The target is an HTH arsR-type domain-containing protein from Chloroflexota.

Target sequence: MTSATRKPTNVSMDESIKALLQSKVNSFIKWDLVRFFHDTPHAKDTADNIARYIGRDLRTVEHELESLVESDILLVERVSDMSVYYLINDSPTRELIHRFMEACHDRNFRVKVINQVIQAMQFSPRHDF

Starting nanobody, numbered sequentially along the chain: QVQLVESGGGLAQAGGSLRLSCAASGRTSSIELIAWFRQPPGKEREFVAAGFWSEDITYYADSVKGRFTISRDNAKNTVYLQMNSLKPEDTAVYYCAAFEEDPRGYPASFPYWGQGTQVTVSS

Predicted complex (target, then binder):
Amino acid sequence: MTSATRKPTNVSMDESIKALLQSKVNSFIKWDLVRFFHDTPHAKDTADNIARYIGRDLRTVEHELESLVESDILLVERVSDMSVYYLINDSPTRELIHRFMEACHDRNFRVKVINQVIQAMQFSPRHDF
Amino acid sequence: QVQLVESGGGLAQAGGSLRLSCAASGRTSSIELIAWFRQPPGKEREFVAAGFWSEDITYYADSVKGRFTISRDNAKNTVYLQMNSLKPEDTAVYYCAAFEEDPRGYPASFPYWGQGTQVTVSS
């Protein structure tokens, strides 16, 4: 639930969030994954299970999870013969993700996020959707 | 539970025009925007244009800006792509896709795609 009072009409995107979207959360599937881990902060699970929870193709989710590990949003741990993914414990990163997710309740902010992700797709040699 | 059907593709001469349609059916209340993508022969799928379902906000790839226009008819649940000043490099299968609204309950990506419609532009 966003606000009990009138919602601001001109939510701006700060430089930290712009950087997050430009280099780390730069696809729609990564946005879904970050939302999943934000909403279930104790989640520690395999790509197969995460793909089921968010309703996405396993192969695509595996690729995006590894990208989020490379960009220090997620951590990966070997448990037996399986890789399990979980949200990084870094407090500044978790706070940034929280601010991003709270701002996503605002429609004007979501429009700006969509614009950023579409722009990232225009300059990528890959168009993973 | 959204179905998308493209139509309007075909043959055009360079400099000509075509209008593509993307008809949406099913649970269309969840749609936030419709995007057009294309896949040229032997190349990867690329973004063309997008427009919000409920707002007059549109986006265009640099390669089509000024030549293509996205519009909608909400009474018909249909999004259009008007393609003017067509070039041979616009030859591709064109797809529409839907982005779902509500970041808490729905995926934030393009889970719904049409079957595609072929556009061929001859010199």
């Amino acid at each position: 639930m966003t606000s009990a009072t009138r919602k601001p009409t001109n939510v701006s995107m700060d430089e930290s969030i712009k950087a997050l979207l430009q280099s780390k959360v730069n696809s729609f599937i990564k946005w879904d994954l970050v939302r999943f881990f934000h909403d279930t902060p104790h989640a520690k699970d395999t790509a197969d299970n995460i793909a089921r929870y968010i309703g996405r193709d396993l192969r695509t989710v595996e690729h995006e999870l590894e990208s989020l590990v490379e960009s220090d949003i997620l951590l990966v741990e070997r448990v037996s013969d399986m890789s399990v993914y979980y949200l990084i414990n870094d407090s500044p990163t978790r706070e940034l993700i929280h601010r991003f997710m709270e701002a996503c309740h605002d429609r004007n902010f979501r429009v700006k996020v969509i614009n950023q992700v579409i722009q990232a797709m225009q300059f990528s040699p890959r168009h993973d959707f | 539970q959204v179905q998308l059907v493209e139509s309007g593709g075909g043959l055009a001469q360079a400099g000509g025009s075509l209008r593509l349609s993307c008809a949406a059916s099913g649970r269309t209340s969840s749609i936030e925007l419709i995007a057009w993508f294309r896949q040229p022969p032997g190349k990867e799928r690329e973004f063309v244009a997008a427009g919000f379902w409920s707002e007059d906000i549109t986006y265009y790839a640099d390669s089509v800006k000024g030549r293509f226009t996205i519009s909608r008819d909400n009474a018909k649940n249909t999004v259009y792509l008007q393609m003017n000043s067509l070039k041979p490099e616009d030859t591709a299968v064109y797809y529409c896709a839907a982005f779902e609204e509500d970041p808490r309950g729905y995926p934030a990506s393009f889970p719904y795609w049409g079957q595609g419609t072929q556009v061929t532009v001859s010199s």

All structures and binding outcomes here are computational predictions, and none has been measured.

## Trial 1

Under p.Glu32Asp + p.Pro107Asn, predicted affinity hardly moves, so the parent stays. In CDR1, the shorter Asp32 forms salt bridges with target Arg107 and Arg110, which glutamate only grazed, while CDR3 position 107 remains peripheral. The new contacts bring no evident benefit.

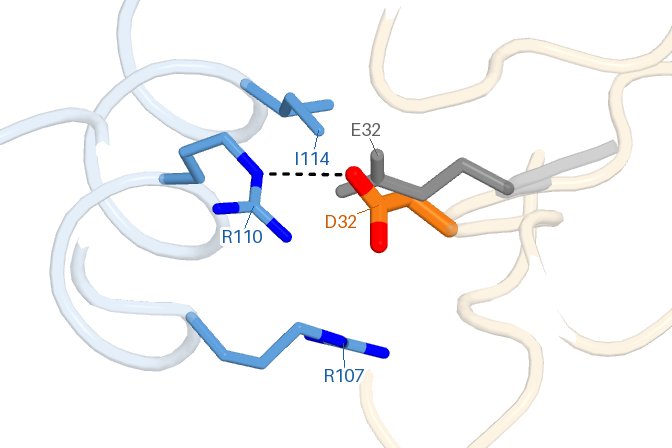
p.Glu32Asp near target Arg107, Arg110 and Ile114, with the old side chain gray, the new orange and target residues blue. Only one of the repeated predictions is pictured each time, with dashes for its possible hydrogen bonds; the text counts only contacts that most of the models share.

## Trial 2

For p.Phe99Tyr + p.Tyr106His, modelled binding is about steady, and the parent is kept. In CDR3, Tyr99 gives up phenylalanine's packing against target Phe28 and Ile114, while His106 settles against target Arg35. Loss and gain may cancel.

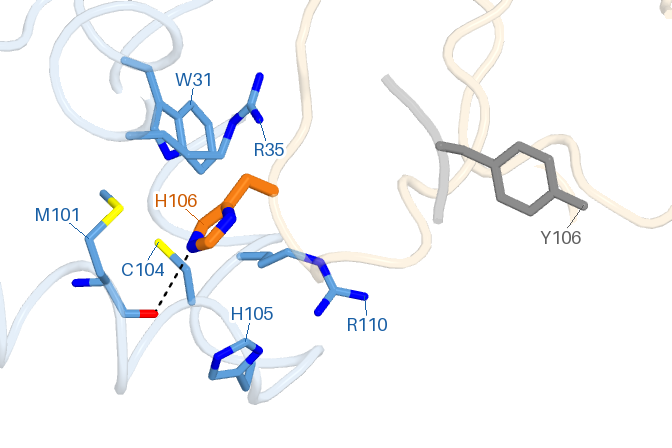
p.Tyr106His near target Trp31 and Arg35, with the old binder overlaid on the new pose.

## Trial 3

With p.Ser54Arg + p.Pro111Ala, binding is predicted to go up, giving a new parent. The contacts do not explain why: Arg54 in CDR2 brings a like charge near target Arg107, and Ala111 in CDR3 loses proline's faint contact with target Arg56.

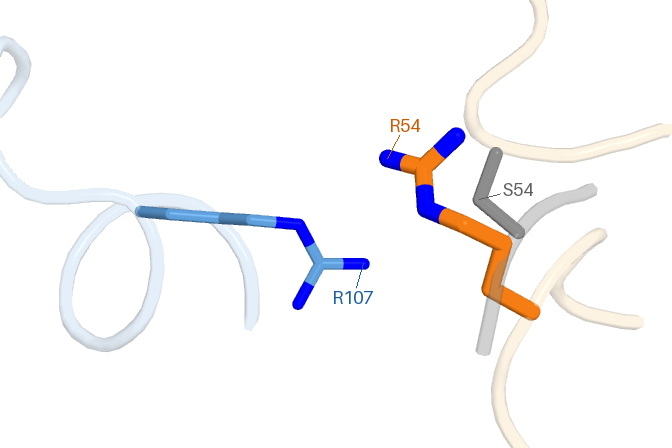
p.Ser54Arg beside target Arg107.

## Trial 4

Under p.Leu33Pro + p.Phe52Tyr + p.Tyr106Ser, predicted affinity falls, and the parent stands. Tyr52 preserves packing on target Val111 and Ile114, and Ser106 hydrogen-bonds to target Arg35. Pro33, however, abandons leucine's hydrophobic contact with target Ile114 and Ile118. The pose shifts and binder Glu101 loses its salt bridge to target Arg110, both plausible costs.

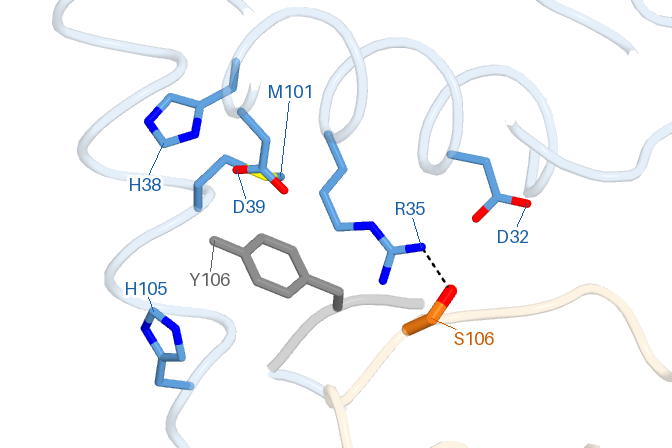
p.Tyr106Ser near target Asp32, Arg35 and His38.

## Trial 5

For p.Phe99Ile + p.Gly105Val, computed binding is higher, and both substitutions carry forward. Ile99 packs on target Phe28 and Ile114 as phenylalanine did, and Val105 merely brushes target Arg35. The benefit may be indirect, since binder Glu46, Phe52 and Tyr59 gain packing on target Pro125, Asn115 and Gln122, respectively.

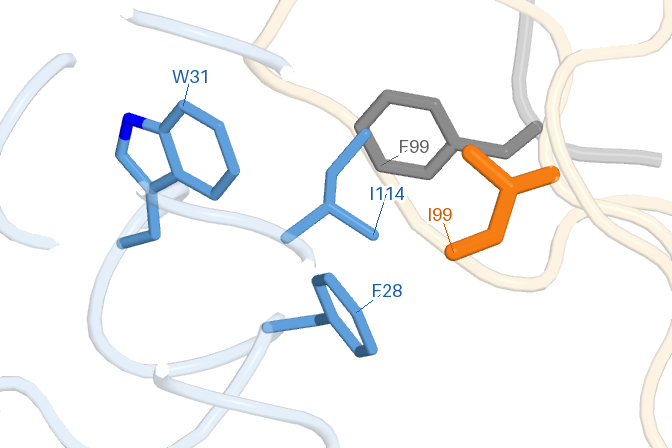
p.Phe99Ile beside target Phe28, Trp31 and Ile114.

## Trial 6

If p.Ile99Met + p.Ala108Gly + p.Ser109Glu is applied, binding is expected to go down, so the parent remains. Met99 keeps target Phe28 but loses Ile114, Gly108 surrenders alanine's packing on both, and Glu109 only skims target Arg56. Thinner coverage of this hydrophobic patch probably hurts.

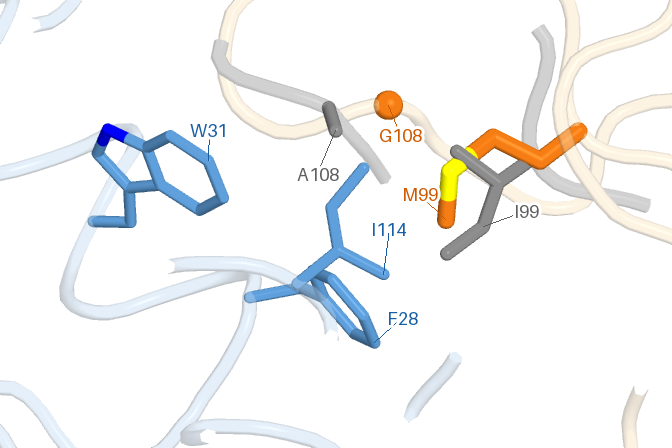
p.Ala108Gly + p.Ile99Met near target Phe28, Trp31 and Ile114.

## Trial 7

Under p.Ser29Phe + p.Pro107Gly + p.Phe110Ser, predicted affinity rises, and this becomes the parent. Phe29 in CDR1 makes no stable contact. CDR3 actually sheds packing: Pro107 lay against target Trp31, Asp32 and Arg35, and Phe110 against target Phe28, Ile118 and Met121. The smaller residues may permit the accompanying shift in pose, which brings binder Glu32 onto target Ile114, and binder Leu33 onto Ile114 and Phe129.

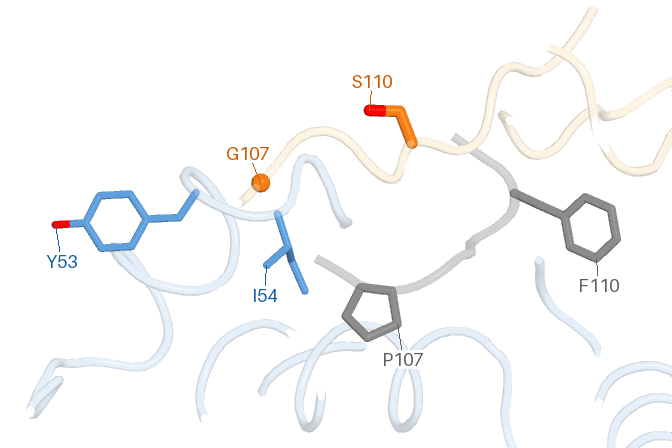
p.Pro107Gly + p.Phe110Ser near target Tyr53 and Ile54, with the old binder overlaid on the new pose.

## Trial 8

For p.Leu33Ser + p.Ile99Met + p.Gly107Ser, modelled binding is much lower, and the parent is retained. No reliable pose emerges. Small, polar serine is unlikely to replace leucine against target Ile114 and Phe129, but the other substitutions may contribute.

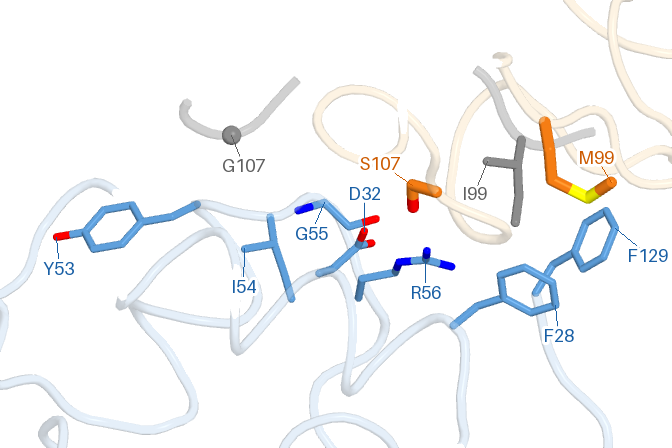
p.Ile99Met + p.Gly107Ser overlaid on the parent's pose, near target Phe28, Tyr53, Ile54 and Phe129.

## Trial 9

With p.Tyr59Ala + p.Val105His, binding is predicted to drop, so neither is kept. In CDR2, Ala59 retains target Ile118 and reaches Gln122, but loses the ring's packing on Ile114 and Asn115. Framework Phe47 also leaves target Ile118 and His127. These losses apparently outweigh His105's new packing and backbone hydrogen bond with target Arg35.

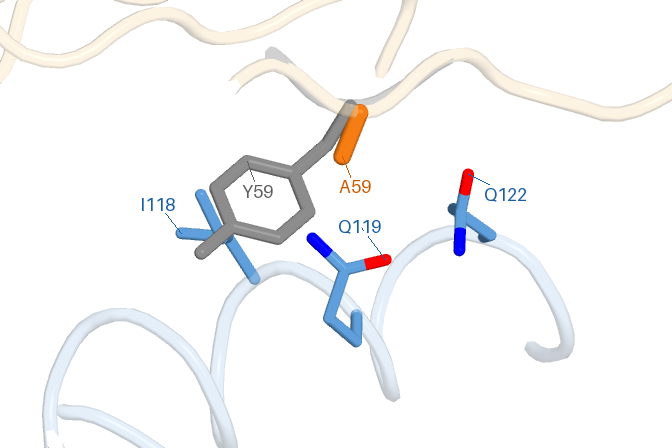
p.Tyr59Ala near target Ile118, Gln119 and Gln122, with the old binder overlaid on the new pose.

## Trial 10

Under p.Tyr59Asn + p.Ala98Pro, predicted affinity falls sharply, leaving the parent in place. Asn59 trades tyrosine's hydrophobic packing for hydrogen bonds to target Asn115 and Gln119, while Pro98 may distort the base of CDR3. The pose shifts, and binder Leu33 comes off target Ile114 and Phe129.

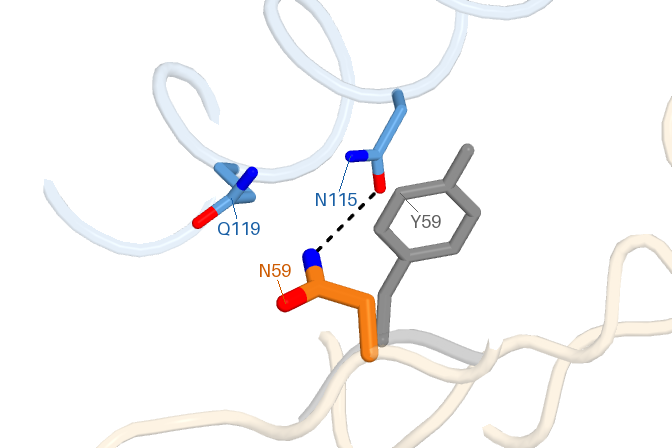
p.Tyr59Asn beside target Asn115 and Gln119, with the old binder overlaid on the new pose.

## Trial 11

For p.Leu33Ile + p.Ala97Pro + p.Gly107Arg, computed binding is lower, and the parent stays. The binder docks differently, its new Arg107 forming a salt bridge with target Asp32 but approaching target Arg56. Ile33 and Pro97 both lack their predecessors' packing on target Phe129, which may matter more.

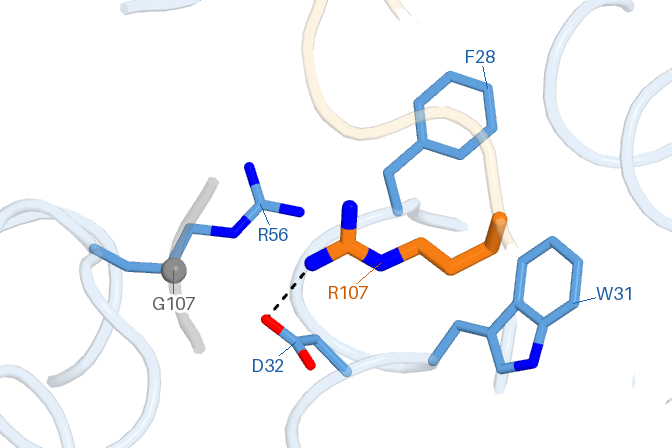
p.Gly107Arg near target Trp31, Asp32 and Arg56, with the old binder overlaid on the new pose.

## Trial 12

If p.Leu33Glu + p.Asp102Glu is applied, binding is expected to fall steeply, so the parent stands. There is no trustworthy pose to inspect. Binder Asp102 only grazed target Arg35, so the likelier cause is a charge replacing leucine against target Ile114 and Phe129.

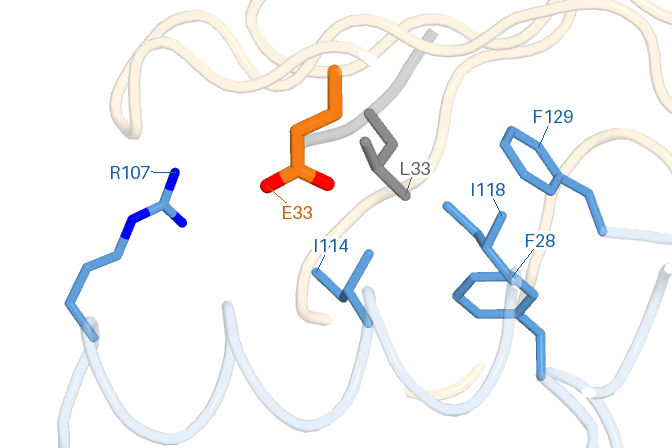
p.Leu33Glu overlaid on the parent's pose, near target Phe28, Ile114 and Phe129.

## Trial 13

Under p.Ile99Arg alone, predicted affinity moves upward, making a new parent. Arginine preserves isoleucine's packing on target Phe28 and Phe129 and adds a salt bridge to target Asp32. Its long aliphatic stem and charged tip seem to suit this mixed site, despite nearby target Arg35 and Arg56. Binder Glu101 also takes over from Glu32 in pairing with target Arg107.

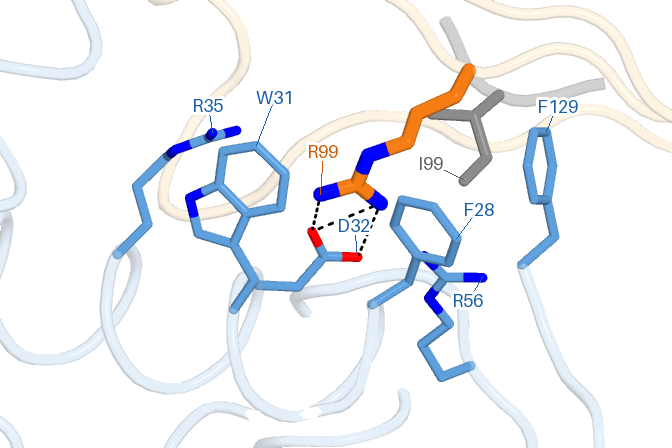
p.Ile99Arg among target Phe28, Asp32, Arg35, Arg56 and Phe129.

## Trial 14

For p.Leu33Ile + p.Arg54His + p.Tyr59Lys, modelled binding is far lower, and the parent is kept. Ile33 still packs well, and His54 eases the like-charge pairing with target Arg107. Suspicion falls on Lys59, which loses tyrosine's packing on target Ile114, Asn115 and Ile118. Framework Phe37 and Arg45 also release target Asp128.

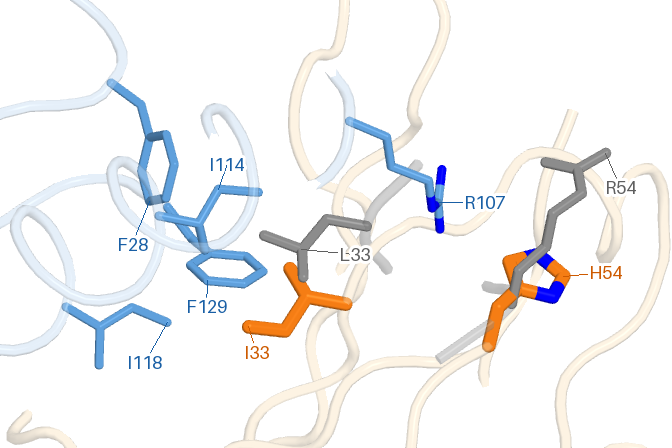
p.Leu33Ile + p.Arg54His near target Arg107, Ile114, Ile118 and Phe129.

## Trial 15

With p.Asp102Thr + p.Val105Gly + p.Ala111Pro, binding is predicted to improve, and all carry forward. Thr102 packs on target Arg35, where aspartate had no stable contact, and position 105 stays uninvolved. The restored Pro111 rests on target Arg56 and Phe129, which alanine only brushed. It may also steady CDR3, since neighboring Ser110 now hydrogen-bonds to the backbone of target Gly55.

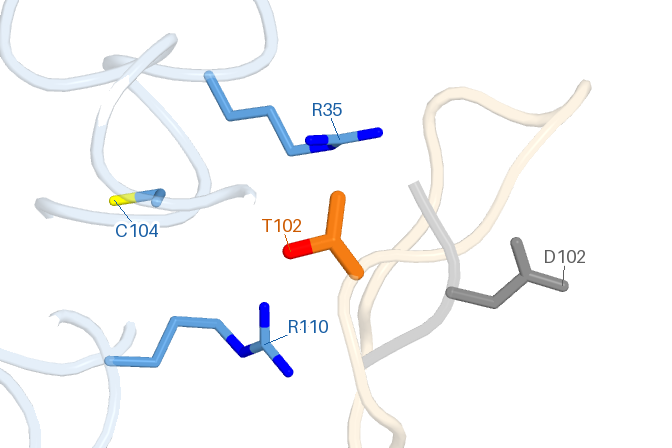
p.Asp102Thr near target Arg35, Cys104 and Arg110.

## Trial 16

Under p.Leu33Glu + p.Ala108Ile + p.Ser109Ala, predicted affinity declines, so the parent remains. Ile108 gains packing on target Trp31 and Asp32, but Ala109 cannot make serine's hydrogen bond to that aspartate. Glu33 forfeits leucine's hydrophobic packing, and binder Glu32 leaves target Arg110 and Ile114, suggesting that CDR1 has loosened.

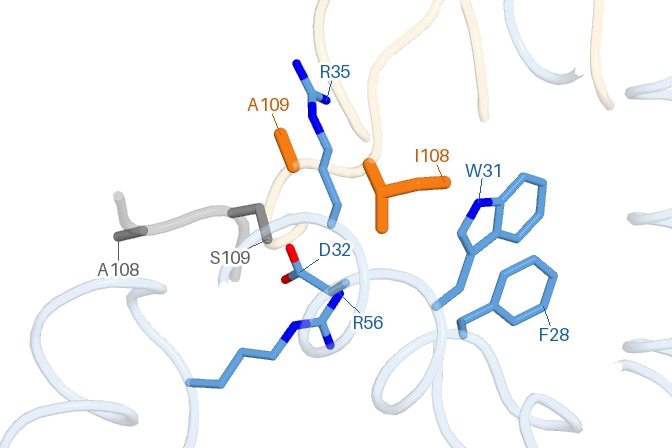
p.Ala108Ile + p.Ser109Ala near target Trp31, Asp32 and Arg56, with the old binder overlaid on the new pose.

## Trial 17

For p.Ile34Thr + p.Ser110Gly, computed binding is much lower, and neither is adopted. CDR1 position 34 remains marginal to the interface, though a polar residue could disturb the nanobody's core. Gly110 loses serine's hydrogen bond to target Gly55, perhaps freeing the loop. The pose shifts, and binder Glu32 again leaves target Arg110 and Ile114.

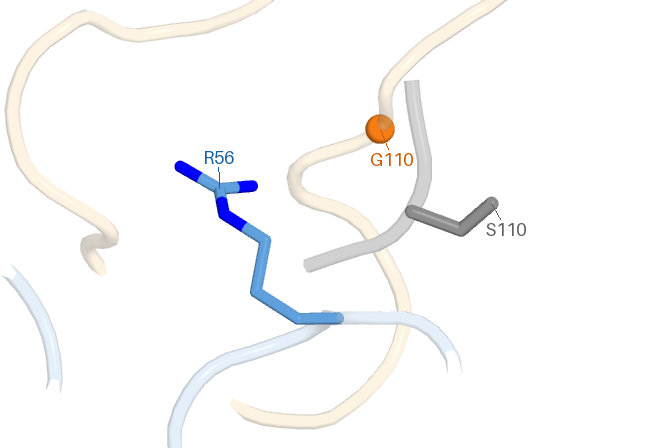
p.Ser110Gly near target Arg56, with the old binder overlaid on the new pose.

## Trial 18

If p.Arg99Ile is applied, binding is expected to drop sharply, so arginine stays. Isoleucine still packs on target Phe28 and Phe129, but loses the salt bridge to target Asp32 and a hydrogen bond to the Phe129 backbone. Binder Glu32 also swaps target Arg110 for Arg107. This isolated reversal suggests that arginine's polar tip supplies what packing alone cannot.

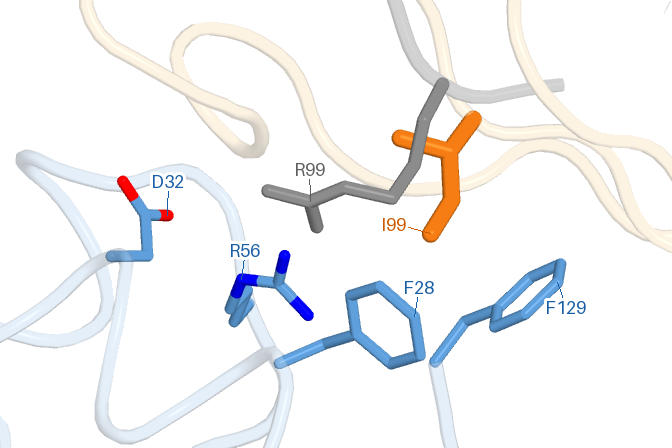
p.Arg99Ile near target Phe28, Asp32, Arg56 and Phe129.

## What the target wants

The best design comes from trial 15 and is predicted to bind far better than the start, with a confidently modelled interface. It carries p.Ser29Phe + p.Ser54Arg + p.Ile99Arg + p.Asp102Thr + p.Pro107Gly + p.Phe110Ser relative to the first parent's sequence, except that position 99 began as phenylalanine, making that net change p.Phe99Arg.

Final sequence: QVQLVESGGGLAQAGGSLRLSCAASGRTFSIELIAWFRQPPGKEREFVAAGFWREDITYYADSVKGRFTISRDNAKNTVYLQMNSLKPEDTAVYYCAAREETPRGYGASSPYWGQGTQVTVSS

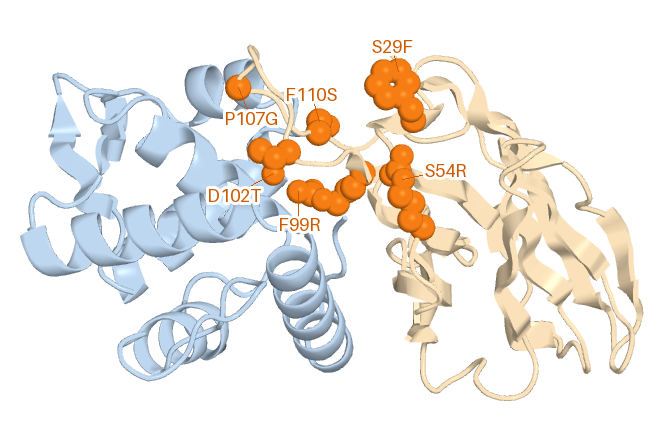
The final complex, with the target pale blue, the binder pale orange and side chains that differ from the start as orange spheres.

The predictions favor hydrophobic coverage of the target's helical face at Val111, Ile114, Ile118 and Met121, and of Phe129 in its tail. Binder Leu33, Phe37, Phe47, Phe52 and Tyr59 supply much of it, with Ala97, Pro111 and Trp113 also gathering around Phe129.

The best-supported single choice is binder Arg99, which packs on aromatic residues while pairing with target Asp32. Acidic binder residues at 32, 55 and 101 complement target Arg107 and Arg110. Small hydroxyl-bearing residues suit CDR3, with Thr102 against target Arg35, and Ser109 and Ser110 hydrogen-bonding to target Asp32 and Gly55.

The predictions argue against replacing binder Leu33 or Tyr59, putting proline at 97 or 98, or removing the serine hydroxyls at 109 and 110, although each of these changes was tried only alongside others. New polar contacts generally fail to improve predicted binding when they come at the cost of hydrophobic packing.